User: An exposed phenylalanine sits among the loops of the target, a phage gp6-like head-tail connector protein from Rhodobacterales.

Target: MYLVEPTPLSTARLPIPGLQAHLRLGTGFTDDDAQDALLEQVLRASLAEVERLCAKAVLIRDFVWTTHAWRDPGRQVLPRGPLVSVEGLTITDIDGSAQAIAPDAYRVDRDAQRPALVARGFVLPQIPVGGSAAVTFRAGFADDWSDAPSDLALAVLSLAAARYEDRAAEGTLPPGVQALLAPHRPHRLLGGM

Starting minibinder: SYMEEYLESDAVRNEIYDILNRNKHNPRFGKLFAKFERIYKQINAAEEALEEAGGDDEALIRRLRRLYRKMRKLRKAVRRLDAEERAQ

Backbone model:
Amino acid sequence: MYLVEPTPLSTARLPIPGLQAHLRLGTGFTDDDAQDALLEQVLRASLAEVERLCAKAVLIRDFVWTTHAWRDPGRQVLPRGPLVSVEGLTITDIDGSAQAIAPDAYRVDRDAQRPALVARGFVLPQIPVGGSAAVTFRAGFADDWSDAPSDLALAVLSLAAARYEDRAAEGTLPPGVQALLAPHRPHRLLGGM
Amino acid sequence: SYMEEYLESDAVRNEIYDILNRNKHNPRFGKLFAKFERIYKQINAAEEALEEAGGDDEALIRRLRRLYRKMRKLRKAVRRLDAEERAQ
């Protein structure tokens, strides 16, 4: 399974000025175009890491999630919340034939922590052997960074600053970042996700 | 071999899934679905754990074989009820 953003998050929506301010408090940073490109690259990586760890999207945007099997036959947790909307479900068979599933064939549970597709009857629409399901949905806390949860926003900026200043330290979360993320990390789920 | 048992059980699970989907509004299948859901989740968890252990954990393989047997027994019950409903 894998998660794709069909429209990449634009640079204008990213908190580049906030990261620059954060670094200037710590480093005496100066602006230039090559350094701005590196800041964006580090910020995008840090945002992706935080969103992956929390199963959350900070900024509202579109996602397409593809899986080859439902983890639970009656219920499937989506990989990102909070959920804004489910835009569609497509089942593709082993031969590549795709069928859009009518919205009334499933329900959506908008649980703030674990949004999910839910079967109307017993089981979710069947994924044939060798086939896949693609769920198109919108998720995120806010349209603009300034409206995102303050602890989550600070965690992303703090991680990005740490990664920018010490790129060899990749793979571990700073303790302060771990504390900021704790309220947003998902609870244990049956069958993973 | 275990791989053959895995593939057989995948086919068993898909057959039960199909029968339950065709009968999605028939409450007579409710208890069979609840049992399917429980065993299905247990199998998925144990298969994931076996993959993480490198595929050669004997205790997990024994557990999976027991769960695969339970799923085959469930298929018999689901088939029987499906046949009864189709004969009506």
């Amino acid at each position: 399974m894998y998660l794709v953003e069909p429209t990449p998050l634009s640079t204008a929506r990213l908190p580049i000025p906030g990261l620059q301010a954060h670094l200037r408090l710590g480093t005496g940073f100066t602006d230039d175009d090559a350094q701005d490109a590196l800041l964006e690259q580090v910020l995008r990586a840090s945002l992706a890491e935080v969103e992956r760890l929390c199963a959350k999207a900070v900024l509202i945007r579109d996602f397409v999630w593809t899986t080859h099997a439902w983890r639970d036959p009656g219920r499937q947790v989506l990989p990102r919340g909070p959920l804004v909307s489910v835009e569609g479900l497509t089942i593709t068979d082993i031969d590549g034939s795709a069928q859009a599933i009518a919205p009334d064939a499933y329900r959506v549970d908008r649980d703030a922590q674990r949004p999910a597709l839910v079967a109307r009857g017993f089981v979710l629409p069947q994924i044939p052997v060798g086939g896949s399901a693609a769920v198109t949905f919108r998720a995120g806390f806010a349209d603009d960074w300034s409206d995102a949860p303050s602890d989550l926003a600070l965690a992303v900026l703090s991680l990005a600053a740490a990664r920018y200043e010490d790129r060899a330290a990749e793979g571990t979360l700073p303790p302060g970042v771990q504390a900021l993320l704790a309220p947003h990390r998902p609870h244990r789920l049956l069958g993973g996700m | 071999s275990y791989m053959e048992e895995y593939l057989e059980s995948d086919a068993v699970r898909n057959e039960i899934y199909d029968i339950l989907n065709r009968n999605k509004h028939n409450p007579r299948f409710g208890k069979l679905f609840a049992k399917f859901e429980r065993i299905y989740k247990q199998i998925n968890a144990a298969e994931e754990a076996l993959e993480e252990a490198g595929g050669d954990d004997e205790a997990l393989i024994r557990r999976l074989r027991r769960l695969y047997r339970k799923m085959r027994k469930l298929r018999k019950a689901v088939r029987r009820l499906d046949a009864e409903e189709r004969a009506q």

How are its variants judged?

Advisor: Every structure and outcome here is a computed prediction, not an experimental result. Each step mutates the best binder so far, the parent, and is compared with it. Residues mentioned from 68 upward are the target's; lower numbers are the binder's.

User: Glu37, on helix 2, touches the target's Pro73 and lies near Asp72. Is Glu37 to Arg likely to reinforce the interaction?

Advisor: Yes, likely by a lot. Arg37 keeps the Pro73 contact and forms a salt bridge with Asp72, presumably turning repulsion into attraction. This becomes the parent.

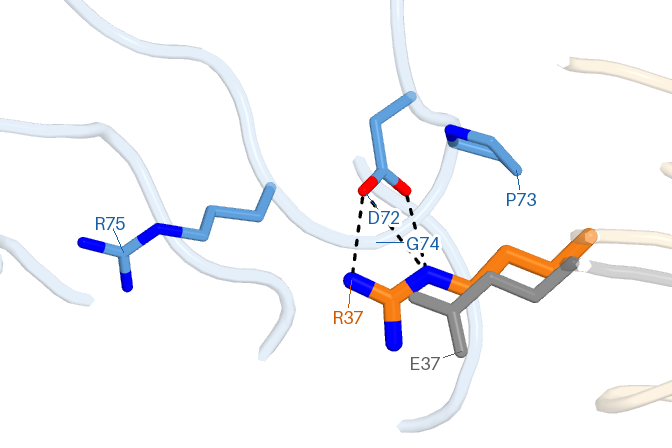
Glu37 to Arg near Asp72 and Pro73, with the old side chain gray, the new orange and target residues blue. Throughout, dashed lines are the polar contacts of just the one model drawn; the text counts only contacts that most of the models share.

User: On helix 1, Asp10 grazes Val129, while Tyr17 contacts Pro73, Val123 and Gln126 and hydrogen-bonds to Leu124's backbone. Would Asp10 to Arg with Tyr17 to Gly make a stronger or weaker candidate?

Advisor: Stronger, the prediction suggests, and both carry forward. Gly17 gives up most of tyrosine's contacts, but Arg10 rests on Val129 and hydrogen-bonds to the backbones of His68 and Ile127. Asn14 also reaches Ile127's backbone. These bonds may outweigh the lost packing, though neither mutation is isolated.

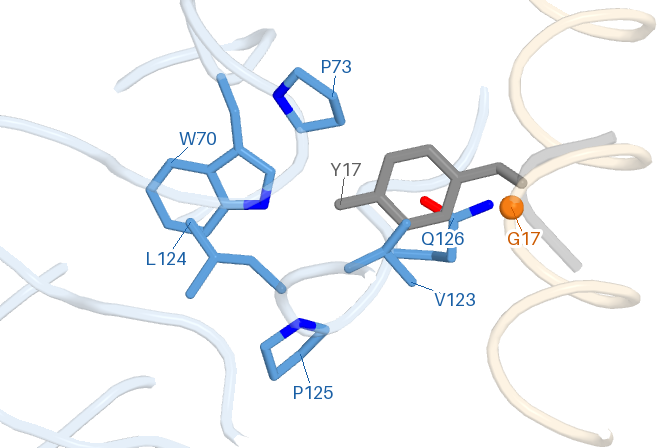
Tyr17 to Gly near Pro73, Val123, Leu124 and Gln126.

User: Phe33, on helix 2, lies against Phe122 and Val123, and Arg37 pairs with Asp72. Does Phe33 to Pro with Arg37 to Gln tighten binding?

Advisor: No, predicted binding is looser, so the parent stays. Pro33 keeps only Phe122, and Gln37 trades the salt bridge for a hydrogen bond to Phe122's backbone. Lost charge pairing or proline straining the helix could be responsible.

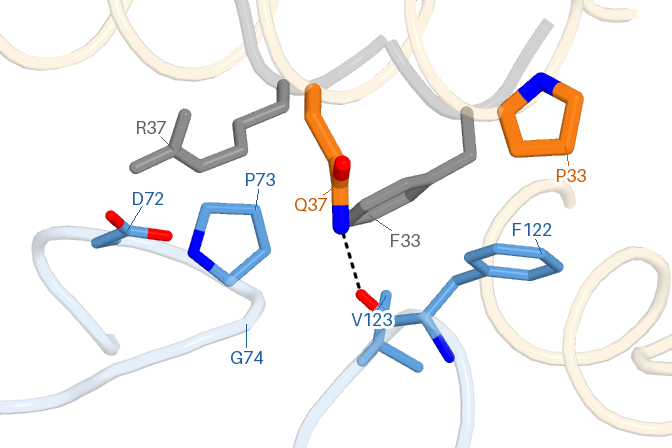
Phe33 to Pro and Arg37 to Gln near Asp72 and Phe122.

User: Asp18 skims Gln126, loop residue Lys24 skims Gly121 and Phe122, and on helix 2 Phe29 meets Phe122 and Phe36 meets Pro73. Would Asp18 to Thr, Lys24 to Phe, Phe29 to Gly and Phe36 to Leu improve the binder?

Advisor: Probably not; it looks unchanged, and the parent stays. Gly29 nearly leaves Phe122, but Phe24 settles against it and Gly121, perhaps compensating. Leu36 still covers Pro73.

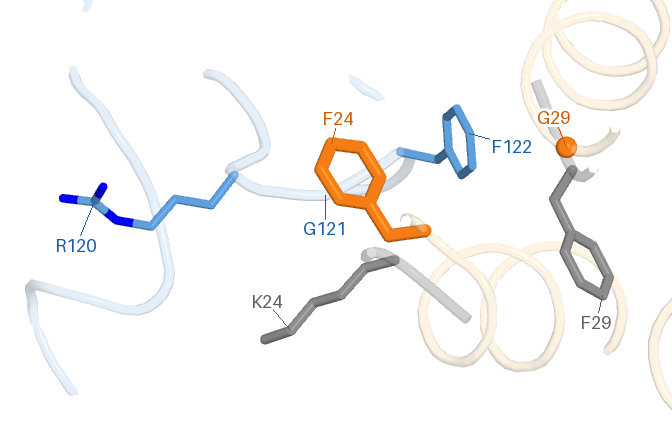
Lys24 to Phe and Phe29 to Gly near Gly121 and Phe122.

User: Asn14 hydrogen-bonds to Gln126 and Ile127, Gly17 grazes Val123 and Gln126, Phe33 contacts Phe122 and Val123, and Glu48 pairs with Arg71. Will Asn14 to Phe, Gly17 to Ile, Phe33 to Met and Glu48 to Tyr worsen binding?

Advisor: Yes, it is predicted to be far worse, and the set is dropped. The variant cannot be placed reliably, so contacts offer no explanation. Removing polar anchors from both helices may contribute.

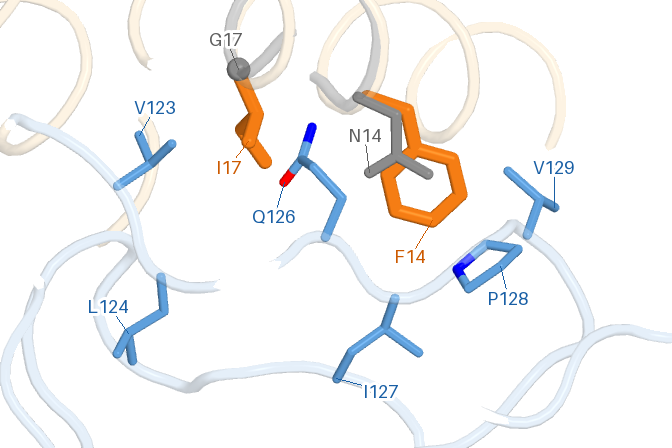
Asn14 to Phe and Gly17 to Ile, overlaid on the parent's pose near Gln126 and Ile127.

User: Gly17 skims Val123 and Gln126, and Phe33 leans on Phe122 and Val123. Does Gly17 to His with Phe33 to Asp favor or disfavor binding?

Advisor: It strongly disfavors predicted binding, and neither is kept. His17 gains packing and a hydrogen bond to Leu124's backbone, while Asp33 loses Val123. A carboxylate against hydrophobic Phe122 is a plausible cost, though histidine may share the blame.

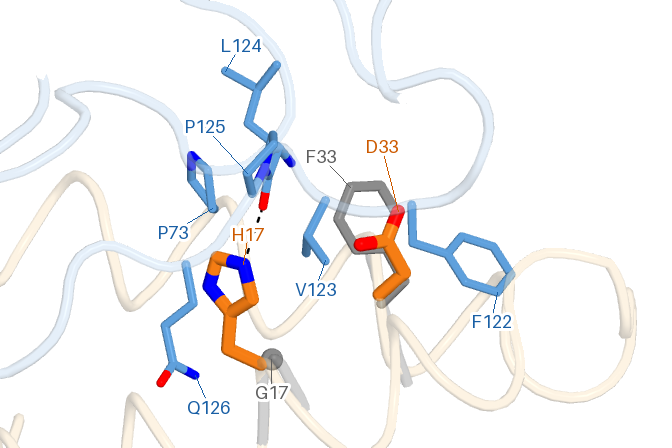
Gly17 to His and Phe33 to Asp near Phe122, Val123 and Leu124.

User: Asn21, on helix 1, hardly reaches Val123. Is Asn21 to Asp likely to reinforce the interaction?

Advisor: No, it is likely left as is, and the parent stands. Asp21 is just as peripheral, which may be why its charge matters little.

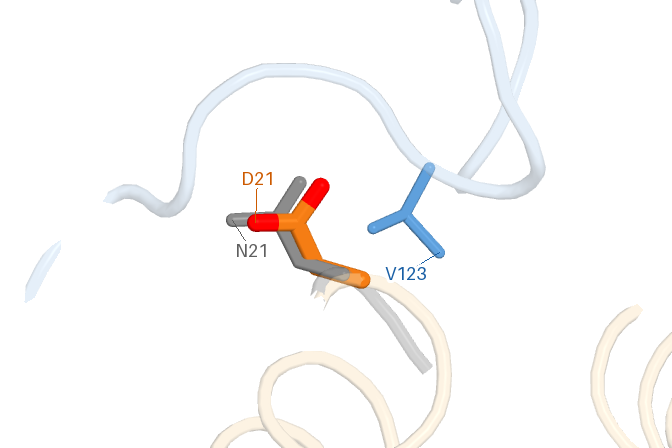
Asn21 to Asp beside Val123.

User: Lys41, on helix 2, forms a salt bridge with Asp72. Would Lys41 to Arg make a stronger or weaker candidate?

Advisor: Neither; it is modelled as equivalent and is not adopted. Arg41 makes the same bridge, so either positive side chain seems to serve.

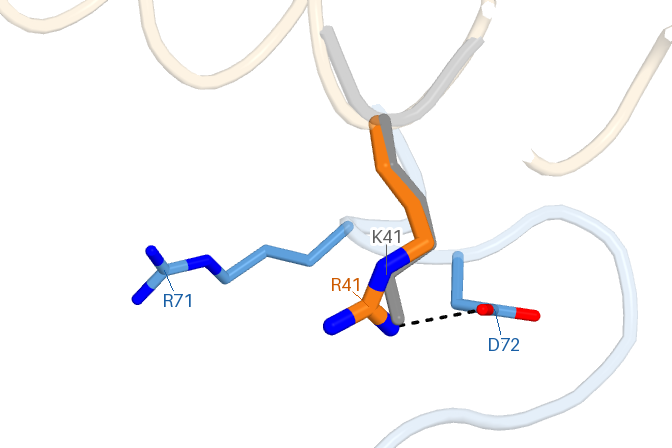
Lys41 to Arg beside Arg71 and Asp72.

User: Back at Asn21, on the fringe of Val123, does Asn21 to Met tighten binding?

Advisor: No, it is predicted to bind just as tightly, so the parent stays. Met21 does pack against Val123, but this edge contact apparently adds little.

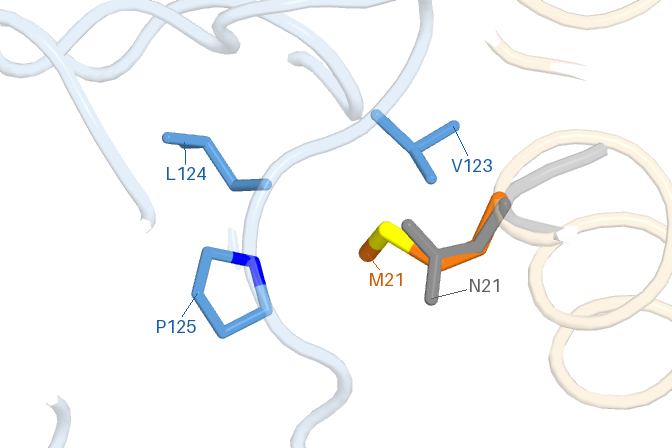
Asn21 to Met near Val123, Leu124 and Pro125.

User: Gly17 only brushes Val123 and Gln126. Would Gly17 to Met make the binder better?

Advisor: Probably not; it looks unchanged, and glycine stays. Met17 nestles against both, but Asn14's backbone hydrogen bond to Gln126 disappears, possibly offsetting the gain.

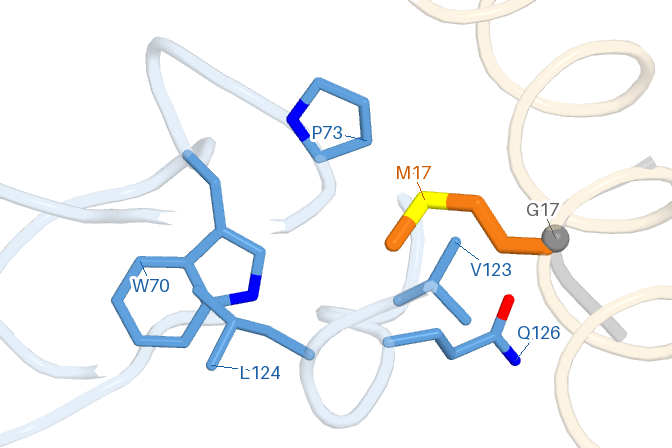
Gly17 to Met near Val123 and Gln126.

User: Asp18, on helix 1, scarcely meets Gln126. Will Asp18 to Leu worsen binding?

Advisor: No, computed binding is about equal, and the parent remains. Leu18 also just grazes Gln126, suggesting this position contributes little.

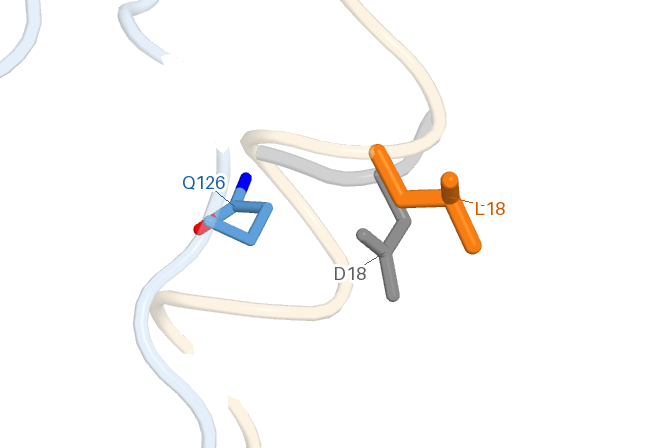
Asp18 to Leu beside Gln126.

User: Asn21 brushes Val123, and Phe29 rests on Phe122. Does Asn21 to Ala with Phe29 to Met favor or disfavor binding?

Advisor: It does neither in the prediction, leaving the parent in place. Ala21 remains marginal and Met29 still covers Phe122, so that contact may not need a ring.

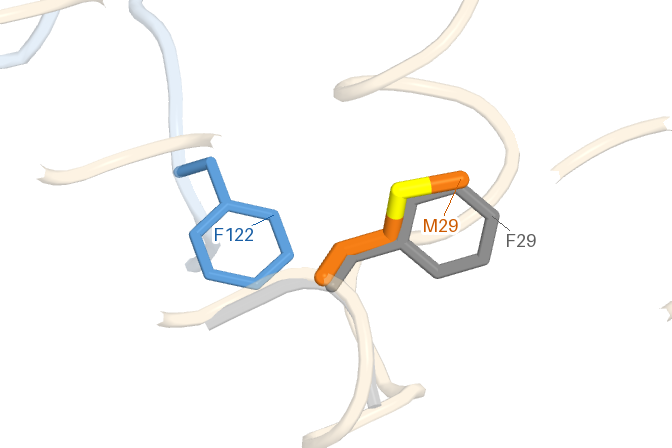
Phe29 to Met beside Phe122.

User: Arg10 touches Val129 and bonds to the His68 and Ile127 backbones, Asn21 grazes Val123, Lys41 pairs with Asp72, and Asn44, on helix 2, bonds to the Trp70 and Arg71 backbones. Are Arg10 to His, Asn21 to Asp, Lys41 to Arg and Asn44 to Ala likely to reinforce the interaction?

Advisor: Yes, it is likely reinforced, and this becomes the parent. His10 keeps Ile127 and Val129 but loses His68, Asp21 packs against Val123, and Arg41 retains the bridge. Ala44 exchanges hydrogen bonds for packing against Arg71, and Leu7 reaches Val129. The mutations at 21 and 41 are neutral alone, so the gain may come from His10, Ala44 or the combination.

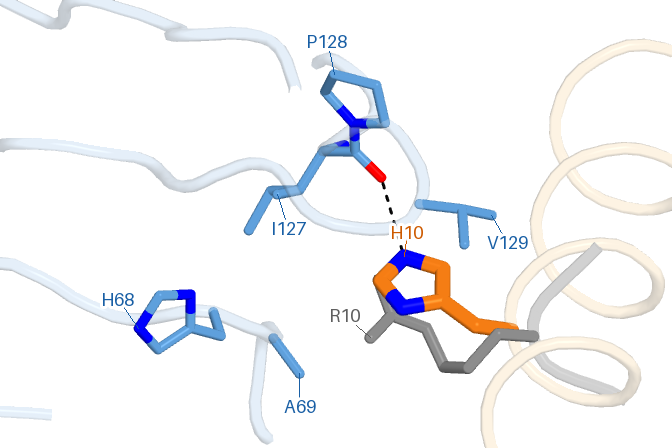
Arg10 to His near His68, Ile127 and Val129.

User: Asn14 hydrogen-bonds to Gln126 and Ile127, while Arg37 contacts Pro73 and pairs with Asp72. Would Asn14 to Asp with Arg37 to Phe make a stronger or weaker candidate?

Advisor: Far weaker, by prediction, so both are dropped. Asp14 loses the bond to Ile127's backbone, perhaps because its side chain lacks a donor, and Phe37 keeps Pro73 without the salt bridge. Either loss could matter.

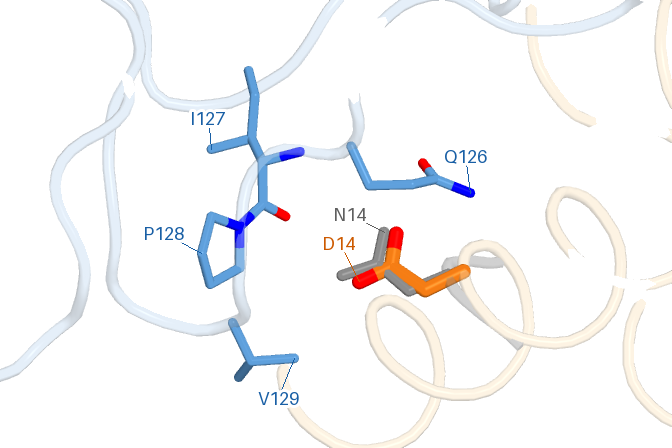
Asn14 to Asp near Gln126 and Ile127.

User: Leu20, on helix 1, and Phe29 contact Phe122, Lys24 meets Gly121, and Phe36 covers Pro73. Do Leu20 to Pro, Lys24 to Leu, Phe29 to Met and Phe36 to Leu tighten binding?

Advisor: No, expected binding is far looser, with no dependable placement on the target, so the parent stays. Met29 and Leu36 each appear in neutral variants, which casts suspicion on proline disrupting helix 1, without clearing Leu24.

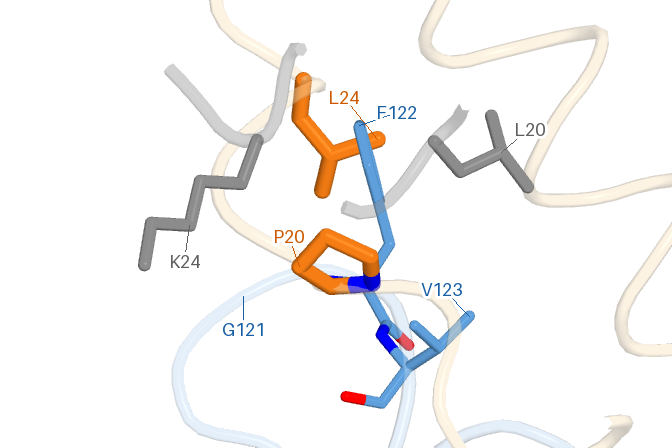
Leu20 to Pro and Lys24 to Leu, overlaid on the parent's pose near Gly121 and Phe122.

User: Phe29 sits against Phe122, and Phe36 against Pro73. Will Phe29 to Trp with Phe36 to His worsen binding?

Advisor: No, predicted binding is about equal, and neither is kept. Each new ring holds the same partner, suggesting that both positions tolerate varied shapes.

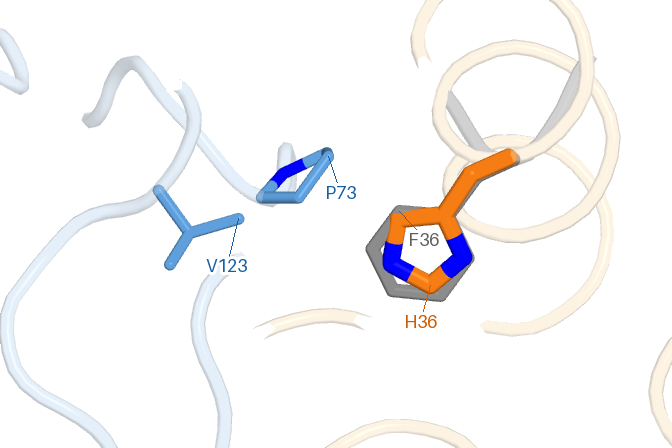
Phe36 to His near Pro73 and Val123.

User: Which design is best overall, and what does this target want?

Advisor: The best carries Asp10 to His, Tyr17 to Gly, Asn21 to Asp, Glu37 to Arg, Lys41 to Arg and Asn44 to Ala. It is predicted to be far better than the start, with a confidently modelled interface.

Its sequence: SYMEEYLESHAVRNEIGDILDRNKHNPRFGKLFAKFRRIYRQIAAAEEALEEAGGDDEALIRRLRRLYRKMRKLRKAVRRLDAEERAQ

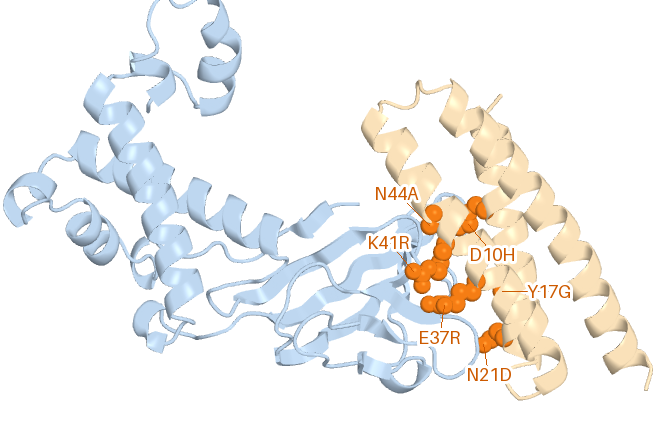
The final complex, with the target pale blue, the binder pale orange and side chains differing from the start as orange spheres.

The predictions favor positive charge facing the target's Asp72: arginine at binder position 37, the clearest single gain, and lysine or arginine at 41. Nearby, the binder's Tyr40 hydrogen-bonds to Trp70's backbone and Glu48 pairs with Arg71, though neither is tested alone.

They also favor hydrophobic side chains at 20, 29 and 33 around the target's Phe122, and hydrogen-bond donors such as His10 and Asn14 along Ile127's backbone. Positions 18, 21, 29 and 36 tolerate substitution, and 17 accepts glycine or methionine. The predictions argue against an acid at 37 and, less certainly because the mutations come in groups, against uncharged residues there, aspartate at 14 or 33, and proline within either helix.